Changing a nanobody against galactoside O-acetyltransferase

The target, galactoside O-acetyltransferase from Erysipelotrichales (possibly one domain of it): MNIFERLKSGEAIHMRKDKAYQTTALAEMNRCRKLCFTINHSEPDNDLLGSLEQELFSQSMSFSSYFTPPFQVDFGCQMTIGEHVFANHGLICMSAGGITLEAGVMLGPNVSLLTVNHDFNDLQIICCKPTVIKKGAWLGANVTVLPVLRFMKARLLAAAA

The starting nanobody binder, numbered sequentially along its chain: QVQLVETGGGLVQPGGSLRLSCAASGFTFSKSIMGWARQVPGKGLEWVSYINIRDFTRYQDSVKGRFTISRDNAKSTVYLQMNSLKPEDTAVYYCATLRFYRPGGLRLASWGQGTQVTVSS

Predicted starting complex, target first:
Amino acid sequence: MNIFERLKSGEAIHMRKDKAYQTTALAEMNRCRKLCFTINHSEPDNDLLGSLEQELFSQSMSFSSYFTPPFQVDFGCQMTIGEHVFANHGLICMSAGGITLEAGVMLGPNVSLLTVNHDFNDLQIICCKPTVIKKGAWLGANVTVLPVLRFMKARLLAAAA
Amino acid sequence: QVQLVETGGGLVQPGGSLRLSCAASGFTFSKSIMGWARQVPGKGLEWVSYINIRDFTRYQDSVKGRFTISRDNAKSTVYLQMNSLKPEDTAVYYCATLRFYRPGGLRLASWGQGTQVTVSS
């Protein structure tokens, strides 16, 4: 299994000792850091931003979907973004464990989607869990999704009701 | 006025190759997303490939590994190299510009008259 599959599986990965993590995974994080920097500092030209987002997500973003800058994504290749997905500004994705946004998902401003846990006995060891946001779900502003949670399809979900 | 003129179509045997060219004028080519779409007999128009202003490319699954899109900004020309052609690739091929709309996503904006590609024994 490649390092991205191992991360999605929840395999314990030692970030300093695992060779594939140190080479392949860190290279992907650096690619995404650079692309996110460019996206977040570009003029709001739809053709430019749309093109950069398609590049960031390694072609796993539906043509009908878009994220509003600014945002940060650690592992663009670990994202799957269905049709008609919209994210408002301020999105943070720690996507090492895999994030799936199913069709019609809407994310309010400043949502955080987290997939990474550290081992209590050695903080250099990570165990990831995938996050799936189900079809048609709407997450309100400032919602944080932790690695152990899944959101089922719902008409309204809010962090502060 | 936007003009897109496709050339390079023709009749080819299965397993053969063709290179399509598209001469573009009437717009800032280097700042445009360019692509190819095709009209397969008895089916609707389907996208084939696009190349963005950063030379990032994307392909329909059925042509990945066989087709290669490229652009030459100095000549305002986009190309489609088609290798390992199959009878299913028989279609009229259109050169196109694409735009990202908000909302709406990526859509064809302008296209040429098309060039026929026929893959037959």

All structures and binding effects here are predicted by computation, not measured.

The binder's Phe56, in CDR2, packs against target Gln54, Glu55 and Gln59. What is the expected affinity change for the p.Phe56Val variant?

Prediction: A decrease. Valine keeps only the Glu55 contact, probably because it is too short to span the ring's patch. The starting design remains the running best.

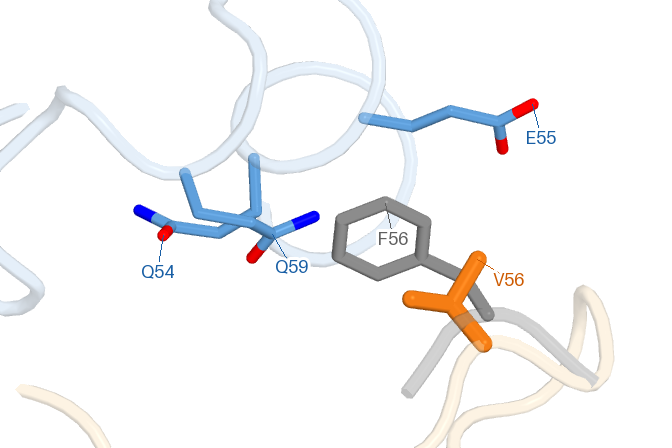
The p.Phe56Val change beside target Gln54, Glu55 and Gln59, with the old side chain gray, the new one orange and target residues blue. These views use one predicted model apiece and draw its polar contacts as dashes; only those that persist from model to model count as bonds in the text.

The next variant pairs p.Phe56Tyr, at that same ring, with p.Gly105Pro in CDR3, where glycine grazes target Phe63 and Ser64. Would swapping the running best for it improve binding?

Prediction: No, a setback. Tyrosine packs against target Gln54, Glu55 and Ser58 and hydrogen-bonds to the Ser58 backbone. Proline makes no lasting contact, and binder Leu106 loses its backbone hydrogen bond with target Phe63. Proline may constrain the loop, but either change could be responsible.

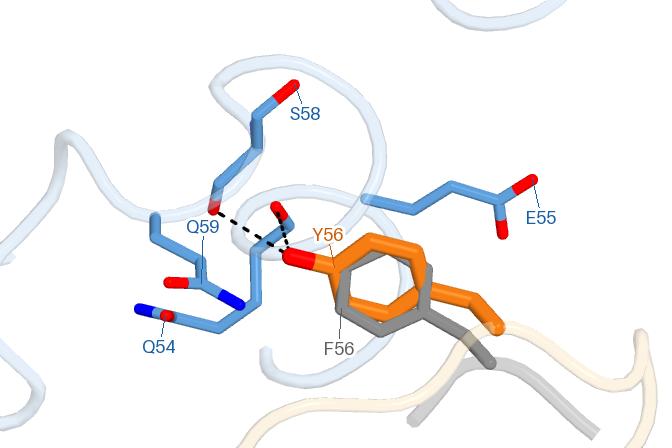
The p.Phe56Tyr change with target Gln54, Glu55, Ser58 and Gln59.

Binder Arg58, in CDR2, hydrogen-bonds to target Gln54 and the backbones of Gln59 and Met61, and rests against Gln59 and Phe63. If p.Arg58Tyr were the only difference from the running best, would binding remain the same?

Prediction: No, it would decrease. Tyrosine packs against target Gln54 and Gln59 but gives up the hydrogen bonds and the Phe63 contact. A rigid ring may fit here less well than a flexible chain.

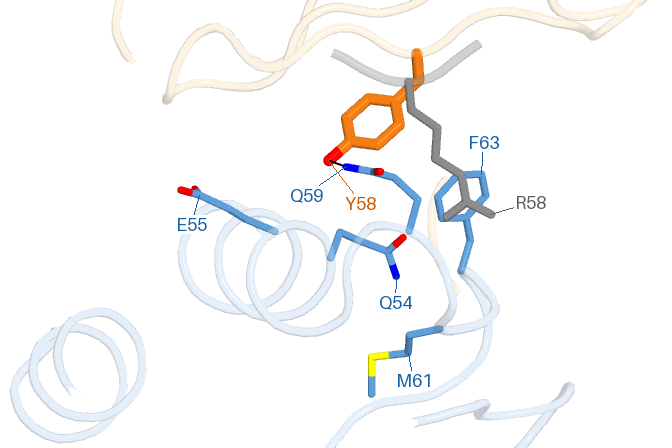
The p.Arg58Tyr change with target Gln54, Gln59, Met61 and Phe63.

In CDR3, binder Arg99 lies against target Asp47 and forms a salt bridge with it. Would p.Arg99Tyr make the binder worse or better at binding?

Prediction: Worse. Tyrosine still touches Asp47, without a salt bridge. Binder Ile33 also loses contact with Asp47 and the CDR2 contacts rearrange, so the ring's bulk may matter more than the missing charge.

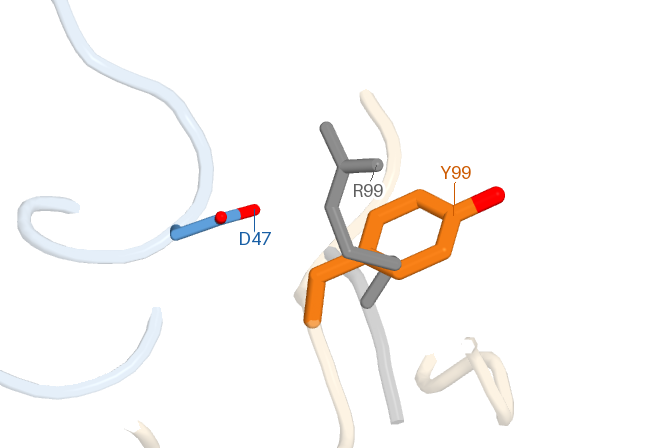
The p.Arg99Tyr change with target Asp47.

Next to Arg99, binder Phe100 covers target Asn46, Asp47, Gly50, Ser51 and Gln54, and its backbone hydrogen-bonds to Asp47. Could p.Arg99Asp with p.Phe100Arg boost affinity?

Prediction: No, it likely reduces binding sharply, and no reliable bound arrangement emerges. An acid facing target Asp47 and the loss of a broad ring are both plausible causes.

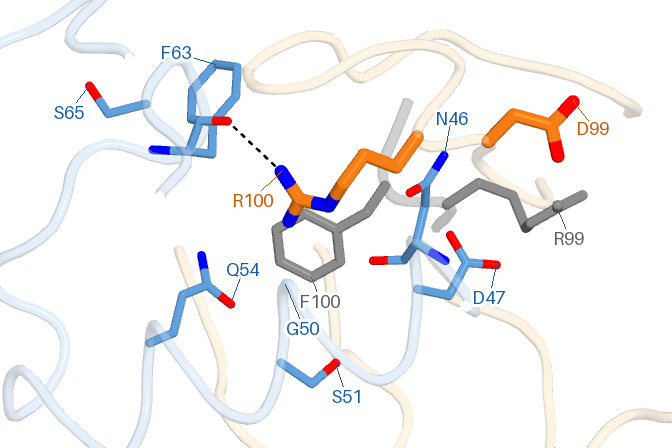
The p.Arg99Asp and p.Phe100Arg changes with target Asn46, Asp47, Gly50, Ser51 and Gln54.

Binder Tyr101, in CDR3, only brushes target Asn46. Does the p.Tyr101Met variant hold onto the target as well as the running best?

Prediction: Yes, about as well. Methionine makes no consistent contact, suggesting that this side chain contributes little. The change is not kept.

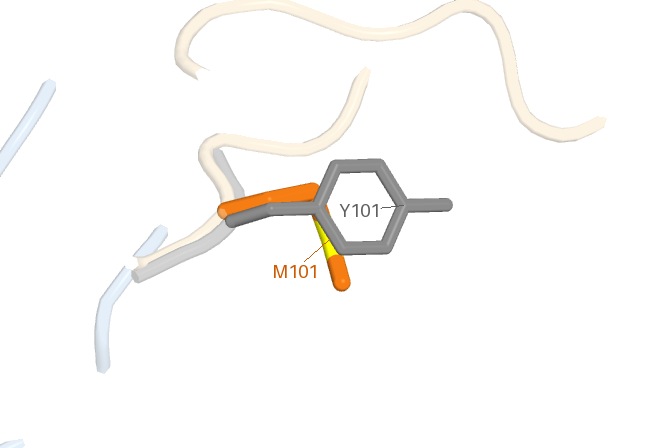
The p.Tyr101Met change, with no target residue near enough to draw.

Binder Arg58 shares target Phe63 with CDR3's Leu106, which packs against it and makes a backbone-to-backbone hydrogen bond. What affinity change is expected from p.Arg58Thr with p.Leu106Phe?

Prediction: A decrease. Threonine reaches only target Gln59. Phe106 still packs against Phe63, while the backbone bond passes to binder Gly105. Threonine's short reach is a likely cost, though its effect is not isolated.

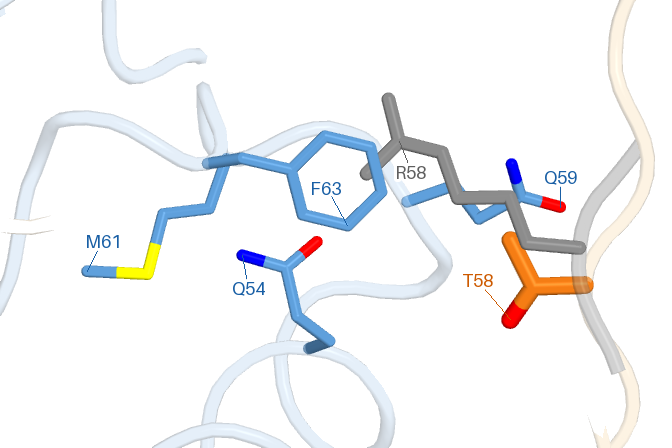
The p.Arg58Thr change with target Gln54, Gln59, Met61 and Phe63.

Another variant combines p.Arg58Lys and p.Phe100Gly, at binder positions that both touch target Gln54. Would it improve on the running best?

Prediction: No, a large setback, with no dependable model of the complex. Lysine keeps the charge but offers fewer hydrogen-bond donors, while glycine removes the ring and loosens the backbone. Either could contribute.

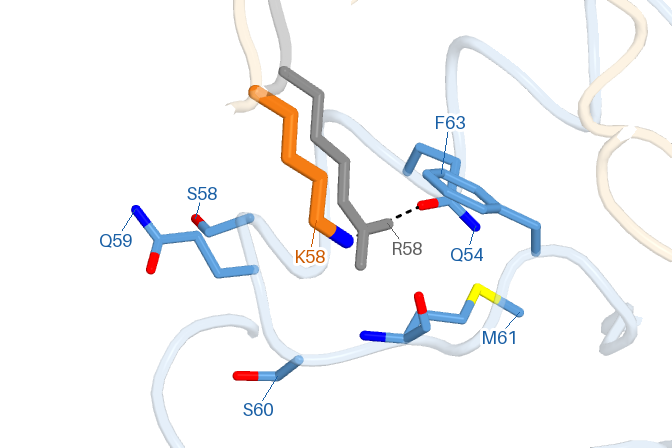
The p.Arg58Lys change with target Gln54, Gln59, Met61 and Phe63.

Binder Tyr59, in CDR2, has only a glancing contact with target Gln59, while Phe100 lies along the target helix. If p.Tyr59Gln and p.Phe100His were the only differences, would binding remain the same?

Prediction: Yes, roughly the same. The new glutamine has no lasting contact. Histidine keeps the packing on target Asn46, Asp47 and Gly50 and the backbone bond to Asp47, suggesting that a smaller ring can serve. The starting design is still the running best.

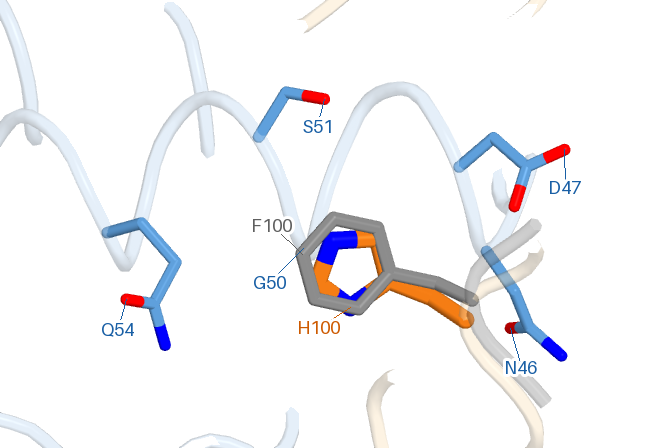
The p.Phe100His change with target Asn46, Asp47, Gly50, Ser51 and Gln54.

Binder Tyr50, in CDR2, rests against target Phe63, as does Arg58. Would p.Tyr50Ser with p.Arg58Met make binding worse or better?

Prediction: Better, and the pair joins the running best. Ser50 has no steady hold on the target. Met58 packs against target Gln54, Gln59 and Phe63 without arginine's hydrogen bonds, and binder Asn52 gains bonds to target Gln54 and the Ser51 backbone. Serine may leave room for a flexible, nonpolar chain to settle beside Phe63, but neither change can be credited alone.

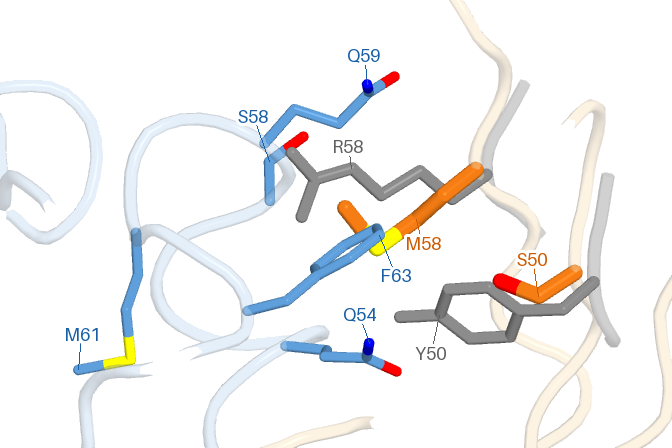
The p.Tyr50Ser and p.Arg58Met changes with target Gln54, Gln59, Met61 and Phe63.

Binder Asn52, in CDR2, now packs against target Ser51 as well as making those hydrogen bonds. Could p.Asn52Ser boost affinity?

Prediction: Yes, it likely boosts binding, and this variant becomes the running best. Serine only skims target Ser51. Elsewhere, binder Arg102 gains contact with target Leu49, while Leu106 loses its backbone bond to Phe63. These contacts do not clearly explain the gain.

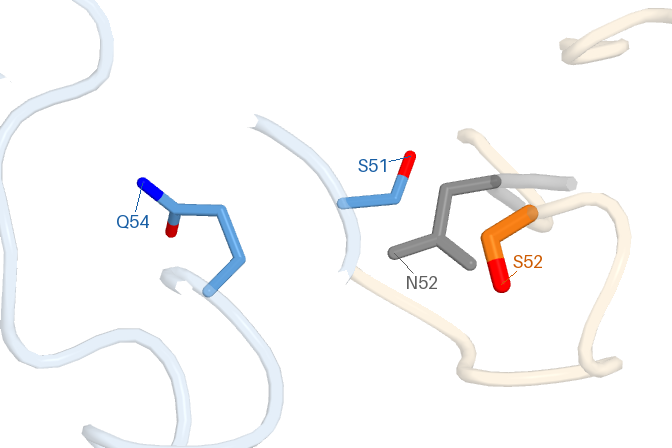
The p.Asn52Ser change with target Ser51 and Gln54.

In CDR2, binder Arg54 packs against target Leu52 and forms a salt bridge with Glu55, while Phe56 now covers Gln54, Glu55 and Ser58. Does a variant with p.Arg54Gln and p.Phe56Leu hold on as well as before?

Prediction: No, far less well. Glutamine merely brushes target Leu48, and leucine keeps Gln54 and Glu55 but loses Ser58. The missing charge pair and reduced packing probably account for the drop, in unknown shares.

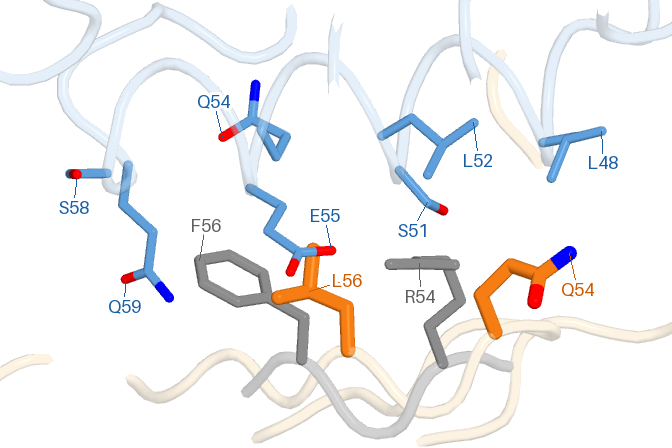
The p.Arg54Gln and p.Phe56Leu changes with target Leu48, Leu52, Gln54, Glu55 and Ser58.

Binder Gly105 still makes only faint contact with target Phe63 and Ser64. What is the expected affinity change for p.Gly105Asp?

Prediction: A decrease. Aspartate hardly meets Phe63, and binder Arg102 loses its packing on target Asn46 and Leu49 and its salt bridge with Glu53. Replacing the flexible glycine may reshape CDR3, or the acid may draw Arg102 away.

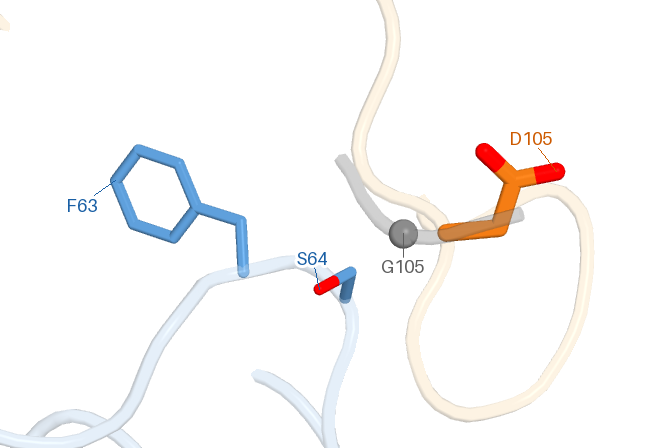
The p.Gly105Asp change with target Phe63 and Ser64.

In the running best, binder Arg102 lies against target Asn46, Leu49 and Tyr66 and pairs with Glu53. Would switching to the p.Arg102Ser variant improve binding?

Prediction: No, a large setback. Serine just grazes Asn46 and Tyr66. This site appears to need arginine's length for packing and its charge for the salt bridge.

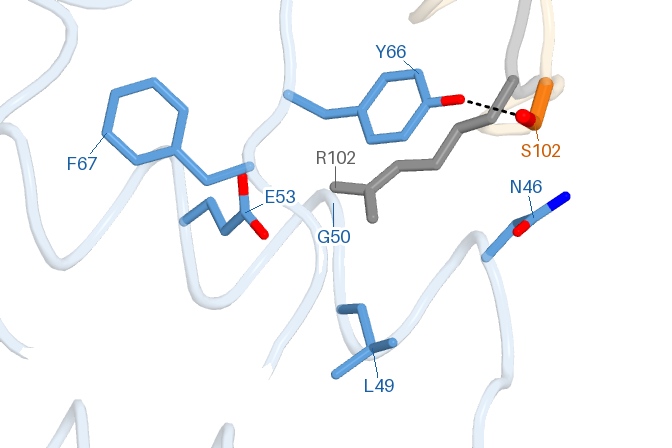
The p.Arg102Ser change with target Asn46, Leu49, Glu53 and Tyr66.

Binder Arg99 still pairs with target Asp47, and Gly105 sits near target Phe63 and Ser64. With p.Arg99Lys and p.Gly105Glu as the only differences, would binding remain the same?

Prediction: No, it would decrease greatly. Lysine preserves the salt bridge, though not the packing, and glutamate scarcely reaches Phe63. Binder Arg102 again loses target Asn46, Leu49 and Glu53. That echo of p.Gly105Asp points toward the acid at 105 without clearing the lysine.

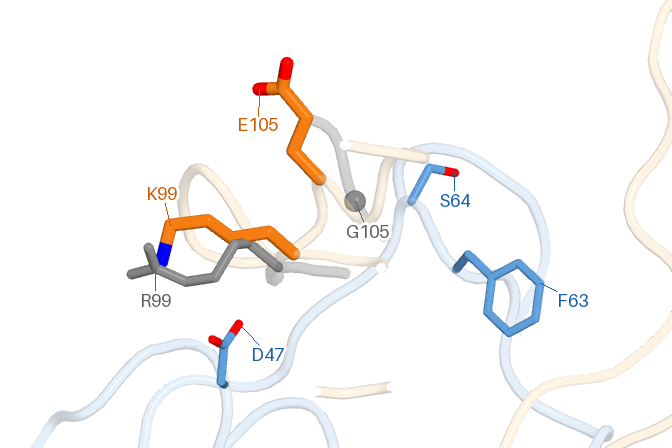
The p.Arg99Lys and p.Gly105Glu changes with target Asp47, Phe63 and Ser64.

Binder Arg54 and Phe56 both meet target Glu55, one by charge and one by packing. Would p.Arg54Asp with p.Phe56Leu make binding worse or better?

Prediction: Much worse, and the binder cannot be placed with confidence. Aspartate would plausibly repel Glu55, but the leucine, never tried alone, may share the blame.

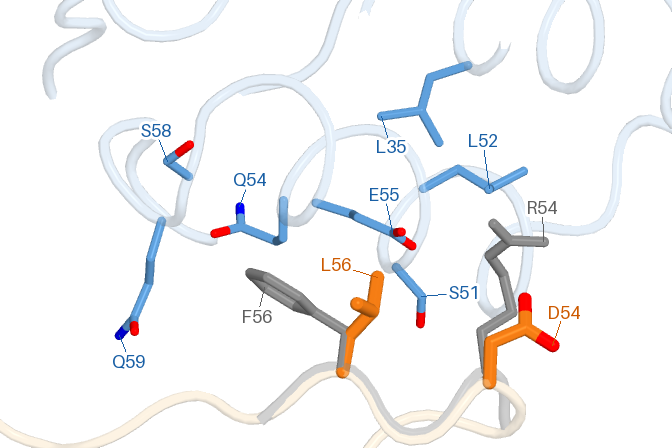
The p.Arg54Asp and p.Phe56Leu changes, overlaid on the running best's pose, with target Leu52, Gln54, Glu55 and Ser58.

Binder Phe56 covers target Gln54, Glu55 and Ser58, while Phe100 now touches Asn46, Asp47, Gly50 and Phe63. Could p.Phe56His with p.Phe100Ala boost affinity?

Prediction: No, it likely reduces binding greatly. Histidine packs against target Gln54, Glu55 and Gln59 and hydrogen-bonds to Gln59. Alanine keeps the backbone bond to Asp47 and most of the contacts, but loses Gly50. The binder shifts on the target, and its Met58 leaves Gln59. Lost hydrophobic surface at either position may be why.

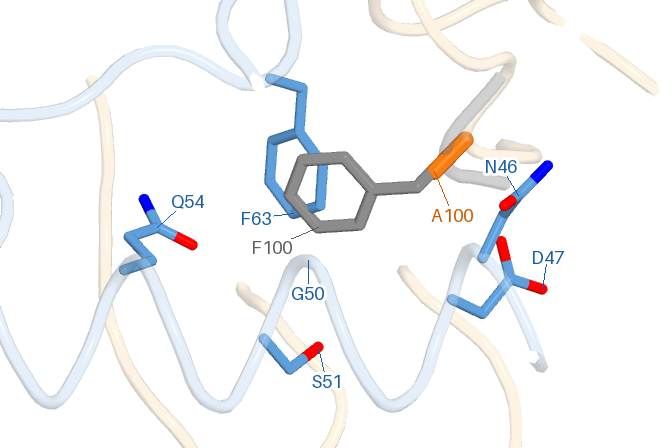
The p.Phe100Ala change with target Asn46, Asp47, Gly50 and Phe63.

In CDR3, binder Leu98 lightly touches target Asp47, the salt-bridge partner of Arg99. Does a variant with p.Leu98Tyr and p.Arg99Ser hold on as well as before?

Prediction: Yes, about as well, and it is not kept. Both new residues only brush Asp47. The salt bridge thus appears dispensable here, unless the tyrosine compensates in a way the contacts do not show.

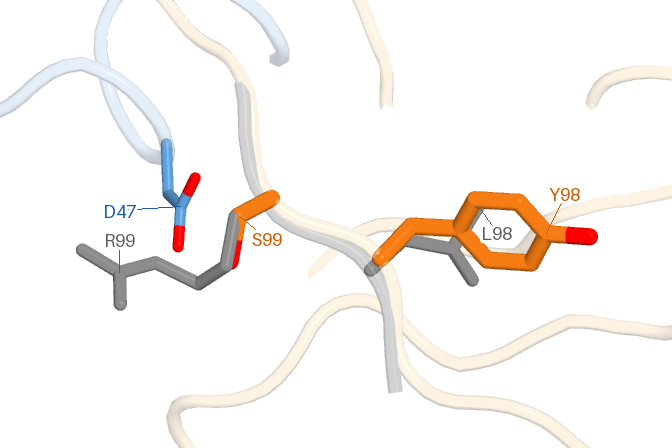
The p.Leu98Tyr and p.Arg99Ser changes with target Asp47.

The best design overall carries p.Tyr50Ser, p.Asn52Ser and p.Arg58Met. It is predicted to bind far better than the start, with a confidently modelled interface.

Its sequence: QVQLVETGGGLVQPGGSLRLSCAASGFTFSKSIMGWARQVPGKGLEWVSSISIRDFTMYQDSVKGRFTISRDNAKSTVYLQMNSLKPEDTAVYYCATLRFYRPGGLRLASWGQGTQVTVSS

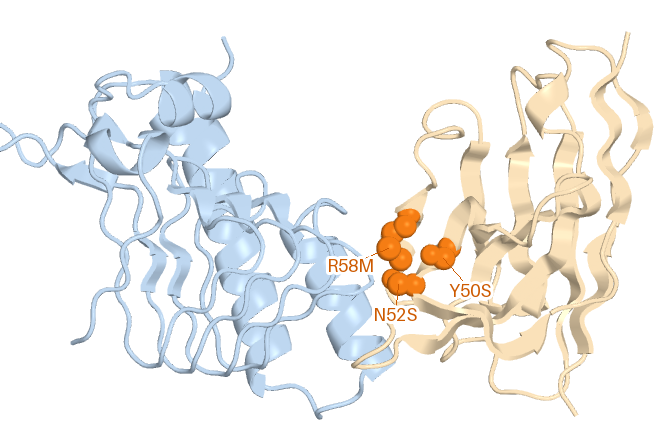
The whole final complex, with the target pale blue, the binder pale orange and side chains that differ from the start as orange spheres.

The predictions favor a binder that covers the target helix from Asn46 to Glu55 and the loop around Phe63. They favor long, positive side chains facing the helix's acids: Arg102 for target Glu53, the clearest case, and probably Arg54 for Glu55. Target Asp47 seems less demanding, since binder position 99 tolerates serine alongside Tyr98, though tyrosine at 99 itself fares worse.

For packing, they favor phenylalanine at binder position 56 and a ring, phenylalanine or histidine, at 100. Methionine at 58, together with serine at 50, suits target Phe63, which binder Trp47 and Leu106 also contact. Serine is preferred to asparagine at 52, and glycine is best left at 105. The predictions argue against short side chains at 56 or 102, tyrosine at 58 and an acid at 105. From paired changes only, they also caution against acids at 54 or 99 and removing the ring at 100.